The starting design is a 94-residue minibinder that rests three helices and a loop against an EVE domain-containing protein from Pasteurellaceae. Its first helix lies along the target's C-terminal helix and tail, its second reaches the target's strands, and its fourth, with the loop that follows, spans both surfaces. All structures and binding effects here are computed, with nothing measured at the bench.

Target: MKKYWWVNQSTKKGYAQNKIIWAPEKNKQGNRVPHWDSLFDANIGDEVIHYTDGYIVGISQVIGKAKKASNPYPDNLQWGINGKQLTIEYYEINPIHKEAIHLNIRKDDKSVFDKNGHVKQGYFFLIDDMLQQEIKKLLEKNNHEAL

Starting design: QTAEEVEIEFLRGIRRRFPDPERLRGLFRLAASQRRQRERRASGEEASGEEAGEDAEAAAFLAELSEPDRRLARFLSFAFFDPDGEPRKALRLQ

Folding the sequences together gives this model.
């Protein structure tokens, strides 16, 4: 069954070619991080919502399963050299502010948002069905305005 | 505004741009073709003879589209949409 994902890519310059999603292998303590390792759970055909600095800025489809890969970000080598990356095909949208997702939906969501309706700290999350349906509505509305 | 109302407005916008029902179906077939081709390339699979024929028809349709309509088709090829169900919904709208 197709899955829907959310990636938080604020400030890291991780979208140099809009072709990959990369995460480190281990944190500074030498431990694996579940919301980094979740890249391995994404399958070809899965879709990703790209979030940056308060906005949904794009959508993508997974076109290559996660595999080991060196850190592609020259300004962020402090996160280590070794990691993994997912290959994607990216579609840029007119940005949608996160508050376009109604507060009650954000507070009820356990996948991406915390109990106060703020985006959780973390990187790559599976999206719950209710949130996916709300995001679909926003994408349709965003494109209607362009037509 | 409800999810249903947003979907209706979106589909009406598409219907206005593609008022001929056959061309509207062509748009959604093109989106489905782009999604299938993307997935086949990612998995290394080849198209069946039937799929290759559908892809050729979609490519001919794509070549006739304006740039904004090509962008719309590409947006629709991302799977937040059901390409089989959306044509029937759009065709029913006045």
């Amino acid at each position: 069954m197709k899955k829907y994902w959310w990636v938080n890519q604020s400030t890291k310059k991780g979208y140099a070619q809009n072709k990959i999603i990369w995460a480190p292998e281990k944190n500074k303590q030498g431990n694996r991080v579940p919301h980094w390792d979740s890249l391995f759970d994404a399958n070809i055909g899965d879709e990703v919502i790209h979030y940056t600095d308060g906005y949904i800025v794009g959508i993508s489809q997974v076109i290559g399963k996660a595999k080991k890969a060196s850190n592609p970000y020259p300004d962020n080598l402090q996160w280590g050299i070794n990691g993994k990356q997912l290959t994607i095909e990216y579609y840029e949208i007119n940005p949608i502010h996160k508050e376009a997702i109604h507060l009650n939906i954000r507070k009820d969501d356990k996948s991406v948002f915390d109990k106060n309706g703020h985006v959780k700290q973390g990187y790559f999350f599976l999206i719950d069905d209710m949130l996916q349906q709300e995001i679909k509505k926003l994408l349709e509305k965003n494109n209607h305005e362009a037509l | 505004q409800t999810a249903e109302e947003v979907e209706i407005e979106f589909l009406r916008g598409i219907r206005r741009r593609f008022p001929d029902p056959e061309r509207l179906r062509g748009l959604f077939r093109l989106a489905a073709s782009q999604r299938r081709q993307r997935e086949r390339r990612a998995s290394g699979e080849e198209a069946s003879g039937e799929e290759a024929g559908e892809d050729a028809e979609a490519a001919a349709f794509l070549a006739e589209l304006s740039e904004p309509d090509r962008r719309l088709a590409r947006f629709l090829s991302f799977a937040f949409f059901d390409p089989d169900g959306e044509p029937r919904k759009a065709l029913r709208l006045q």

Each design makes one substitution in the template, meaning the best design so far.

## Design 1: E7Q

Q: The binder's E7, in helix 1, lies against the like-charged E140 of the target. Does E7Q weaken or strengthen the association?

A: It is predicted to weaken it greatly, leaving no reliable pose. Removing a repulsion sounds helpful, and the contacts don't explain the loss.

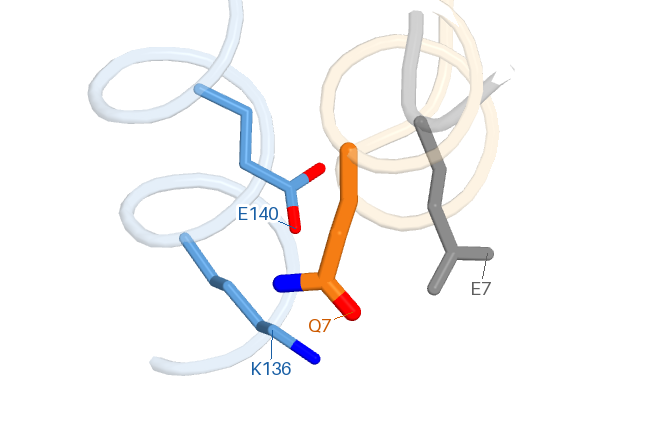
E7Q overlaid on the template's pose near target K136 and E140, with the old side chain gray, the new one orange and target residues blue. Throughout, dashed lines are the polar contacts of just the one model drawn; a bond that most other predictions lack is treated as absent in the text.

## Design 2: R16Y

Q: R16, in the binder's first helix, only grazes target H144. Should R16Y be avoided?

A: Yes, predicted binding drops sharply, and the binder's placement becomes uncertain. So faint a contact hardly accounts for that; arginine may matter to the binder's own fold.

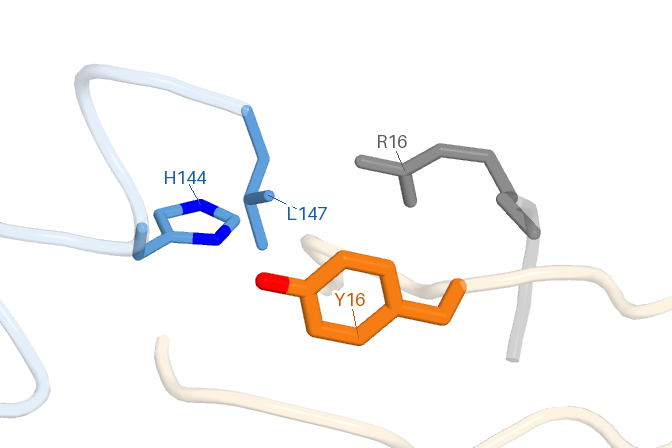
R16Y overlaid on the template's pose near target H144 and L147.

## Design 3: E9K

Q: The binder's E9, also in helix 1, has a backbone hydrogen bond with target H144. Is E9K worse at binding than the template?

A: Yes, it is predicted to be far worse, with no convincing pose. Lysine offers the same backbone, so the reversed charge is a likelier cause.

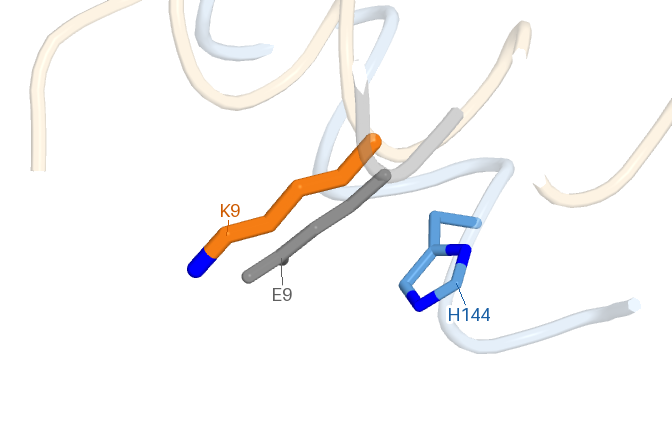
E9K overlaid on the template's pose beside target H144.

## Design 4: F78K

Q: F78, in the binder's loop, covers target I59, S60, Q61, E89 and Y91. How does binding shift, if at all, with F78K?

A: Modelled binding shifts far downward, and no clear pose emerges. Lysine could in principle pair with E89, but probably cannot replace a flat ring lying across these strands.

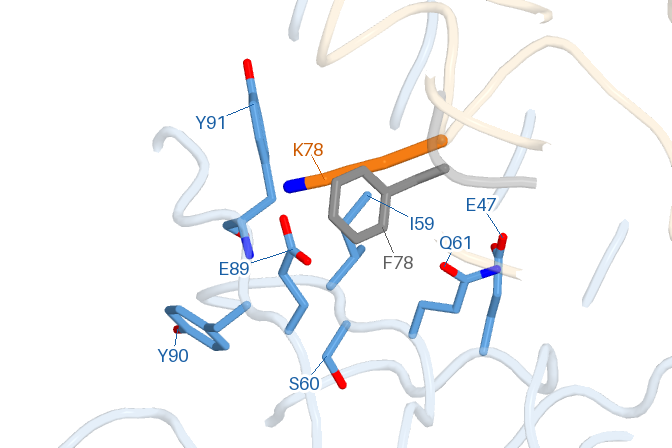
F78K overlaid on the template's pose among target I59, S60, Q61, E89 and Y91.

## Design 5: R38W

Q: The binder's R38, in helix 2, meets the target through a hydrogen bond to Q61, a salt bridge with E89 and packing against I63. Does R38W cost us anything?

A: Yes, much predicted binding is lost, and the pose is doubtful. Tryptophan can pack but cannot form a salt bridge, which suggests that arginine's charge and reach matter.

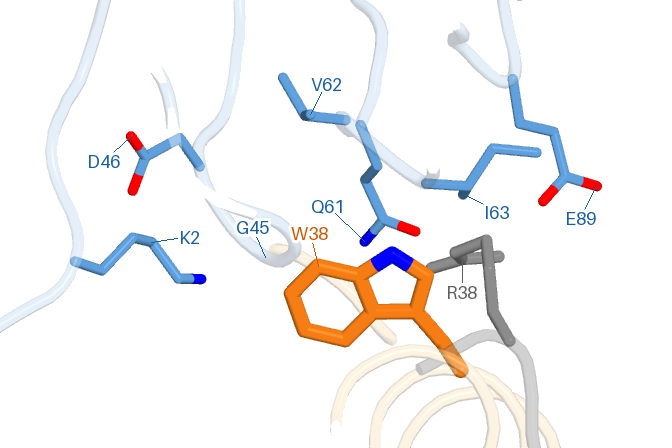
R38W with target Q61, I63 and E89.

## Design 6: A3D

Q: A3, early in the binder's first helix, touches target K137. Does A3D weaken or strengthen the association?

A: It greatly weakens the computed association, with no trustworthy placement. Although aspartate might attract lysine, this spot may prefer a small nonpolar group against the lysine's carbon chain.

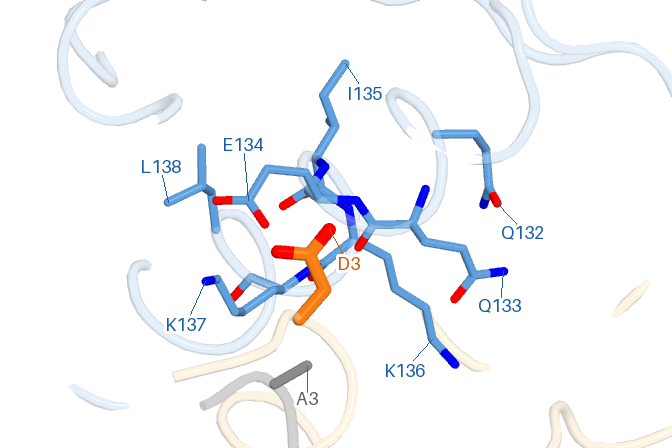
A3D overlaid on the template's pose near target Q133, K136 and K137.

## Design 7: F78N

Q: The binder's F78 rests on the strand surface around target I59 and Y91. Should F78N be avoided?

A: Yes, expected binding falls steeply, and the complex is poorly defined. A short polar amide probably leaves that surface uncovered.

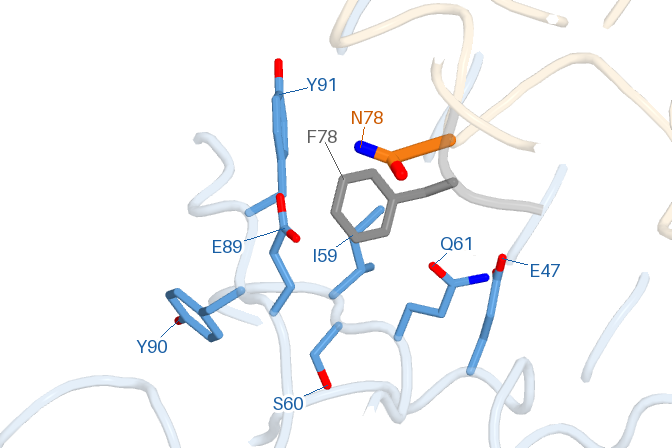
F78N overlaid on the template's pose among target I59, Q61, E89 and Y91.

## Design 8: F78T

Q: F78T replaces that same ring over target I59 and Y91 with a small branched side chain. Is it worse than the template?

A: Yes, it is predicted to bind far worse, without a dependable pose. Lysine, asparagine and threonine all fare badly, pointing to a need for broad hydrophobic contact.

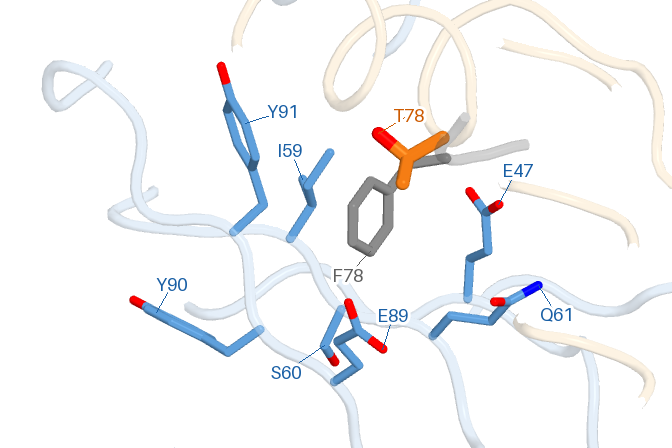
F78T overlaid on the template's pose among target I59, Q61, E89 and Y91.

## Design 9: V6N

Q: V6, in the binder's first helix, nestles against target K137 and K141. Which way, if any, does V6N move binding?

A: Far downward in the prediction, which settles on no firm pose. Valine likely suits the nonpolar stems of these lysines better than asparagine does.

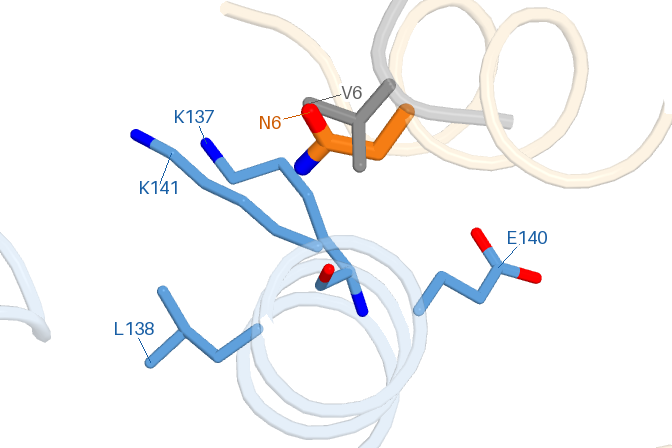
V6N overlaid on the template's pose near target K137 and K141.

## Design 10: L27F

Q: L27, in the binder's second helix, has no consistent contact with the target. Does L27F cost us anything?

A: Yes, the predicted loss is large, and the docking becomes uncertain. Interface contacts offer no explanation, though a bulkier ring might disturb the binder's internal packing.

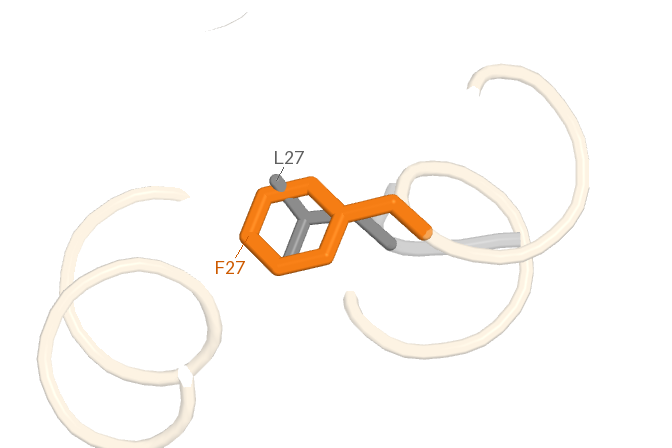
L27F overlaid on the template's pose, with no target residue near enough to draw.

## Design 11: F75I

Q: The binder's F75, in helix 4, sits against target I59, Y91, L139 and N143. Does F75I weaken or strengthen the association?

A: It weakens the modelled association severely, leaving the pose in doubt. Isoleucine is hydrophobic too, but may be too short to bridge the target's strands and helix. The starting design remains the template.

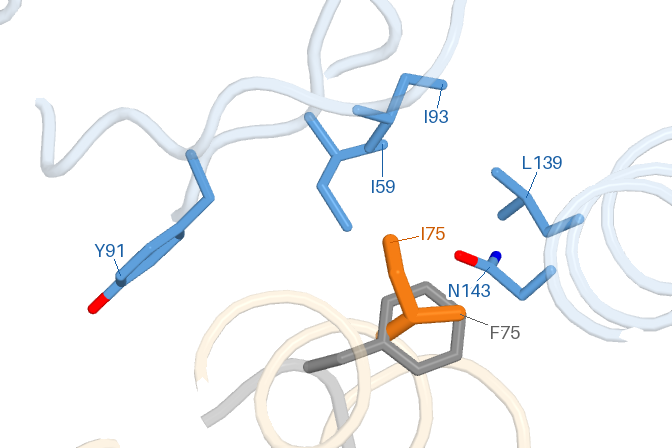
F75I with target I59, Y91, L139 and N143.

## Design 12: A79G

Q: A79, in the binder's loop, touches target K2 and E47 and has a backbone hydrogen bond with E47. Should A79G be avoided?

A: No, it boosts predicted binding greatly, and this design becomes the template. G79 gives up the packing, keeps the E47 bond and adds a backbone hydrogen bond with target Y4, while the binder's F80 loses its backbone bond with target K136. Glycine's small size and flexibility may let the loop fit the strands more closely.

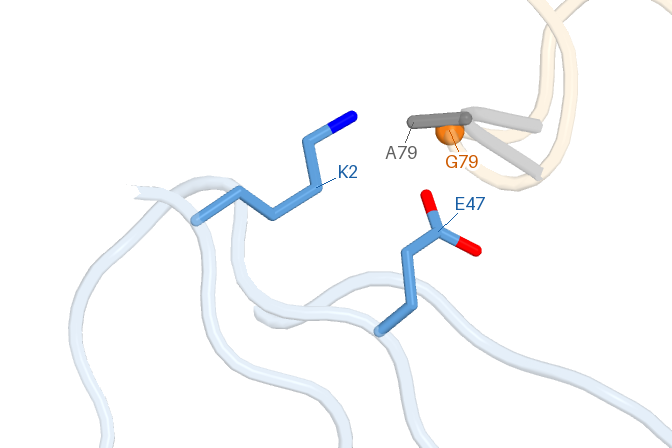
A79G with target K2 and E47.

## Design 13: G13L

Q: G13, in the binder's first helix, just brushes target L147. Is G13L worse at binding than the new template?

A: Yes, it is predicted to be worse, so glycine stays. L13 does pack against target H144 and L147, so added contact need not mean improvement. The contacts leave the decline unexplained.

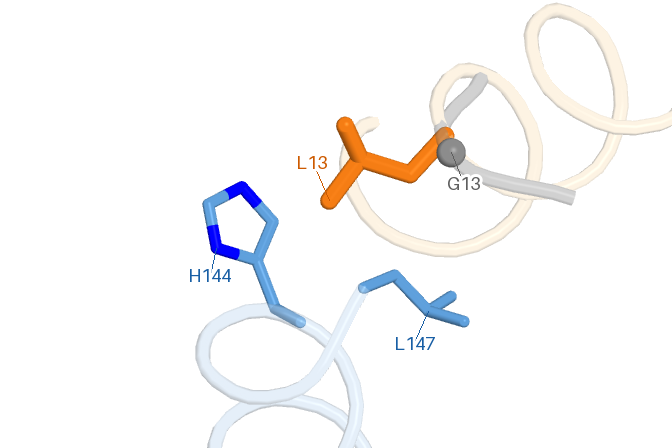
G13L with target H144 and L147.

## Design 14: R38E

Q: The binder's R38 still engages target Q61, I63 and E89. How does binding shift, if at all, with R38E?

A: Computed binding shifts sharply downward, with no credible pose. Glutamate would face E89 with a like charge. Together with R38W, this suggests the salt bridge is worth keeping.

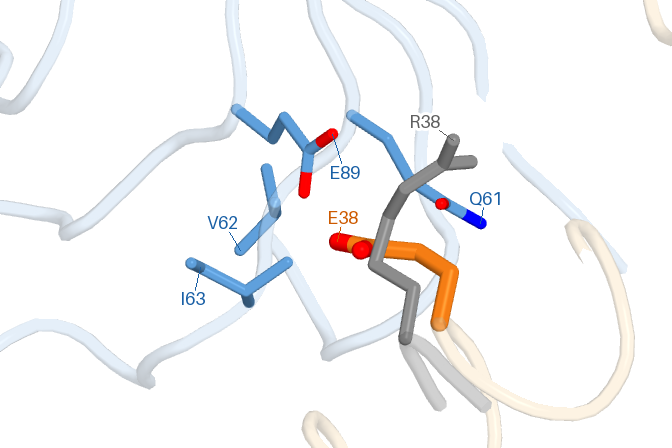
R38E overlaid on the template's pose near target Q61, I63 and E89.

## Design 15: F10N

Q: F10, in the binder's first helix, lies across target E140, N143, H144 and L147. Does F10N cost us anything?

A: Yes, a great deal of predicted binding is lost. N10 retains only the H144 contact, probably because it is too small to span the end of the target's helix and its tail.

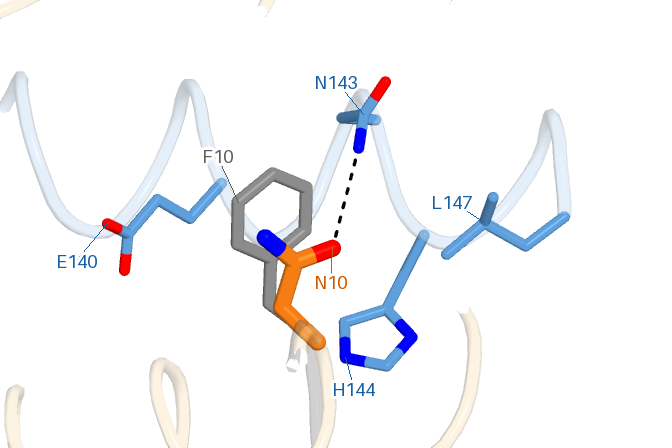
F10N with target E140, N143, H144 and L147.

## Design 16: F80W

Q: F80, in the binder's loop, sits among target Y4, E47, I49, Q132, K136 and L139. Does F80W weaken or strengthen the association?

A: It is predicted to strengthen it greatly, and F80W joins A79G in the template. W80 keeps those neighbors, reaches target I135, hydrogen-bonds to E47 and restores the backbone bond with K136. The larger ring likely fills the pocket better while offering its NH to the glutamate. Elsewhere, binder Q1 gains a backbone hydrogen bond with target K137, and binder F81 loses contact with target E140.

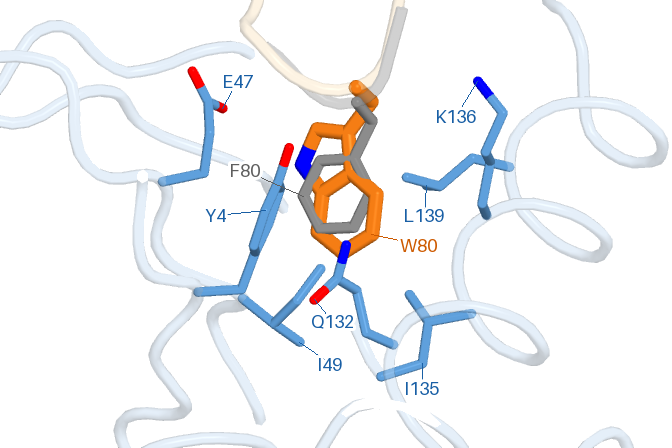
F80W with target Y4, E47, I49, Q132, I135, K136 and L139.

## Design 17: G79N

Q: G79, in the binder's loop, has backbone hydrogen bonds with target Y4 and E47. Should G79N be avoided?

A: Yes, predicted binding drops heavily. The pose shifts, N79 makes no lasting target contact, and binder W80 loses its hydrogen bond to E47. Binder R35 also leaves the like-charged target K2, which evidently doesn't compensate. With glycine ahead of both alanine and asparagine, this position seems to fit best without a side chain.

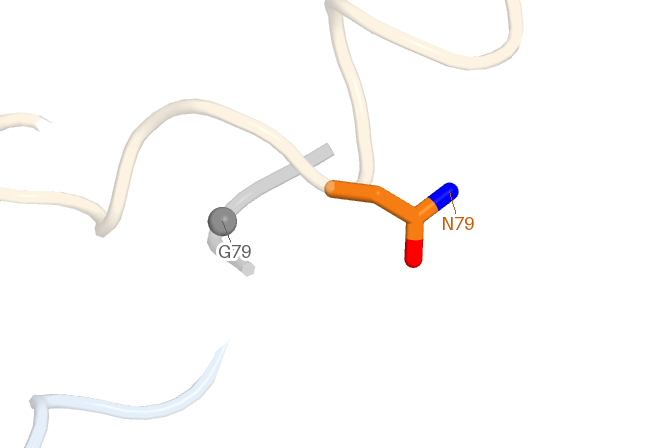
G79N with the template overlaid on the new pose and no target residue near enough to draw.

## What this target wants

The best design carries A79G and F80W. It has a confidently modelled interface and is predicted to bind far better than the start.

Final design: QTAEEVEIEFLRGIRRRFPDPERLRGLFRLAASQRRQRERRASGEEASGEEAGEDAEAAAFLAELSEPDRRLARFLSFGWFDPDGEPRKALRLQ

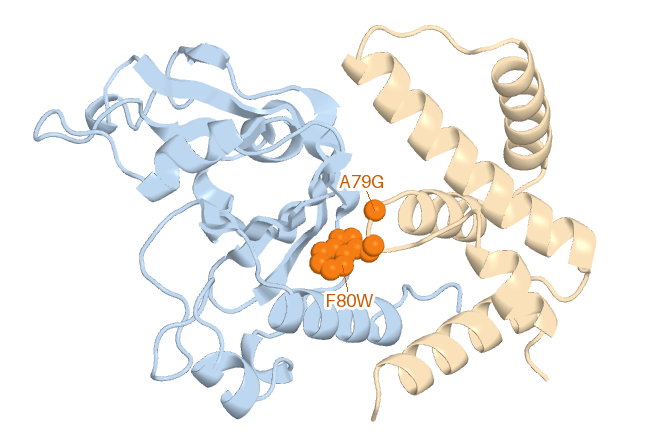
The final complex, with the target pale blue, the binder pale orange and the A79G and F80W substitutions as orange spheres.

The predictions favor a binder loop with glycine at 79, bonding through its backbone to target Y4 and E47, and tryptophan at 80, combining hydrophobic packing with a hydrogen bond to E47. They favor aromatic rings at binder positions 75 and 78 over target I59 and Y91, and arginine at 38 opposite target E89. The binder's R71 and R74 also bond to this region, though no design tests them.

Along the binder's first helix, the predictions prefer small nonpolar A3 and V6 against the target's lysines, and the large ring of F10. They argue against shrinking the interface aromatics, making these nonpolar contacts polar, removing the positive charge at 38, or adding a side chain at 13 or 79. They also favor leaving the binder's E7, E9, R16 and L27 alone, since each appears to matter more than its target contacts suggest.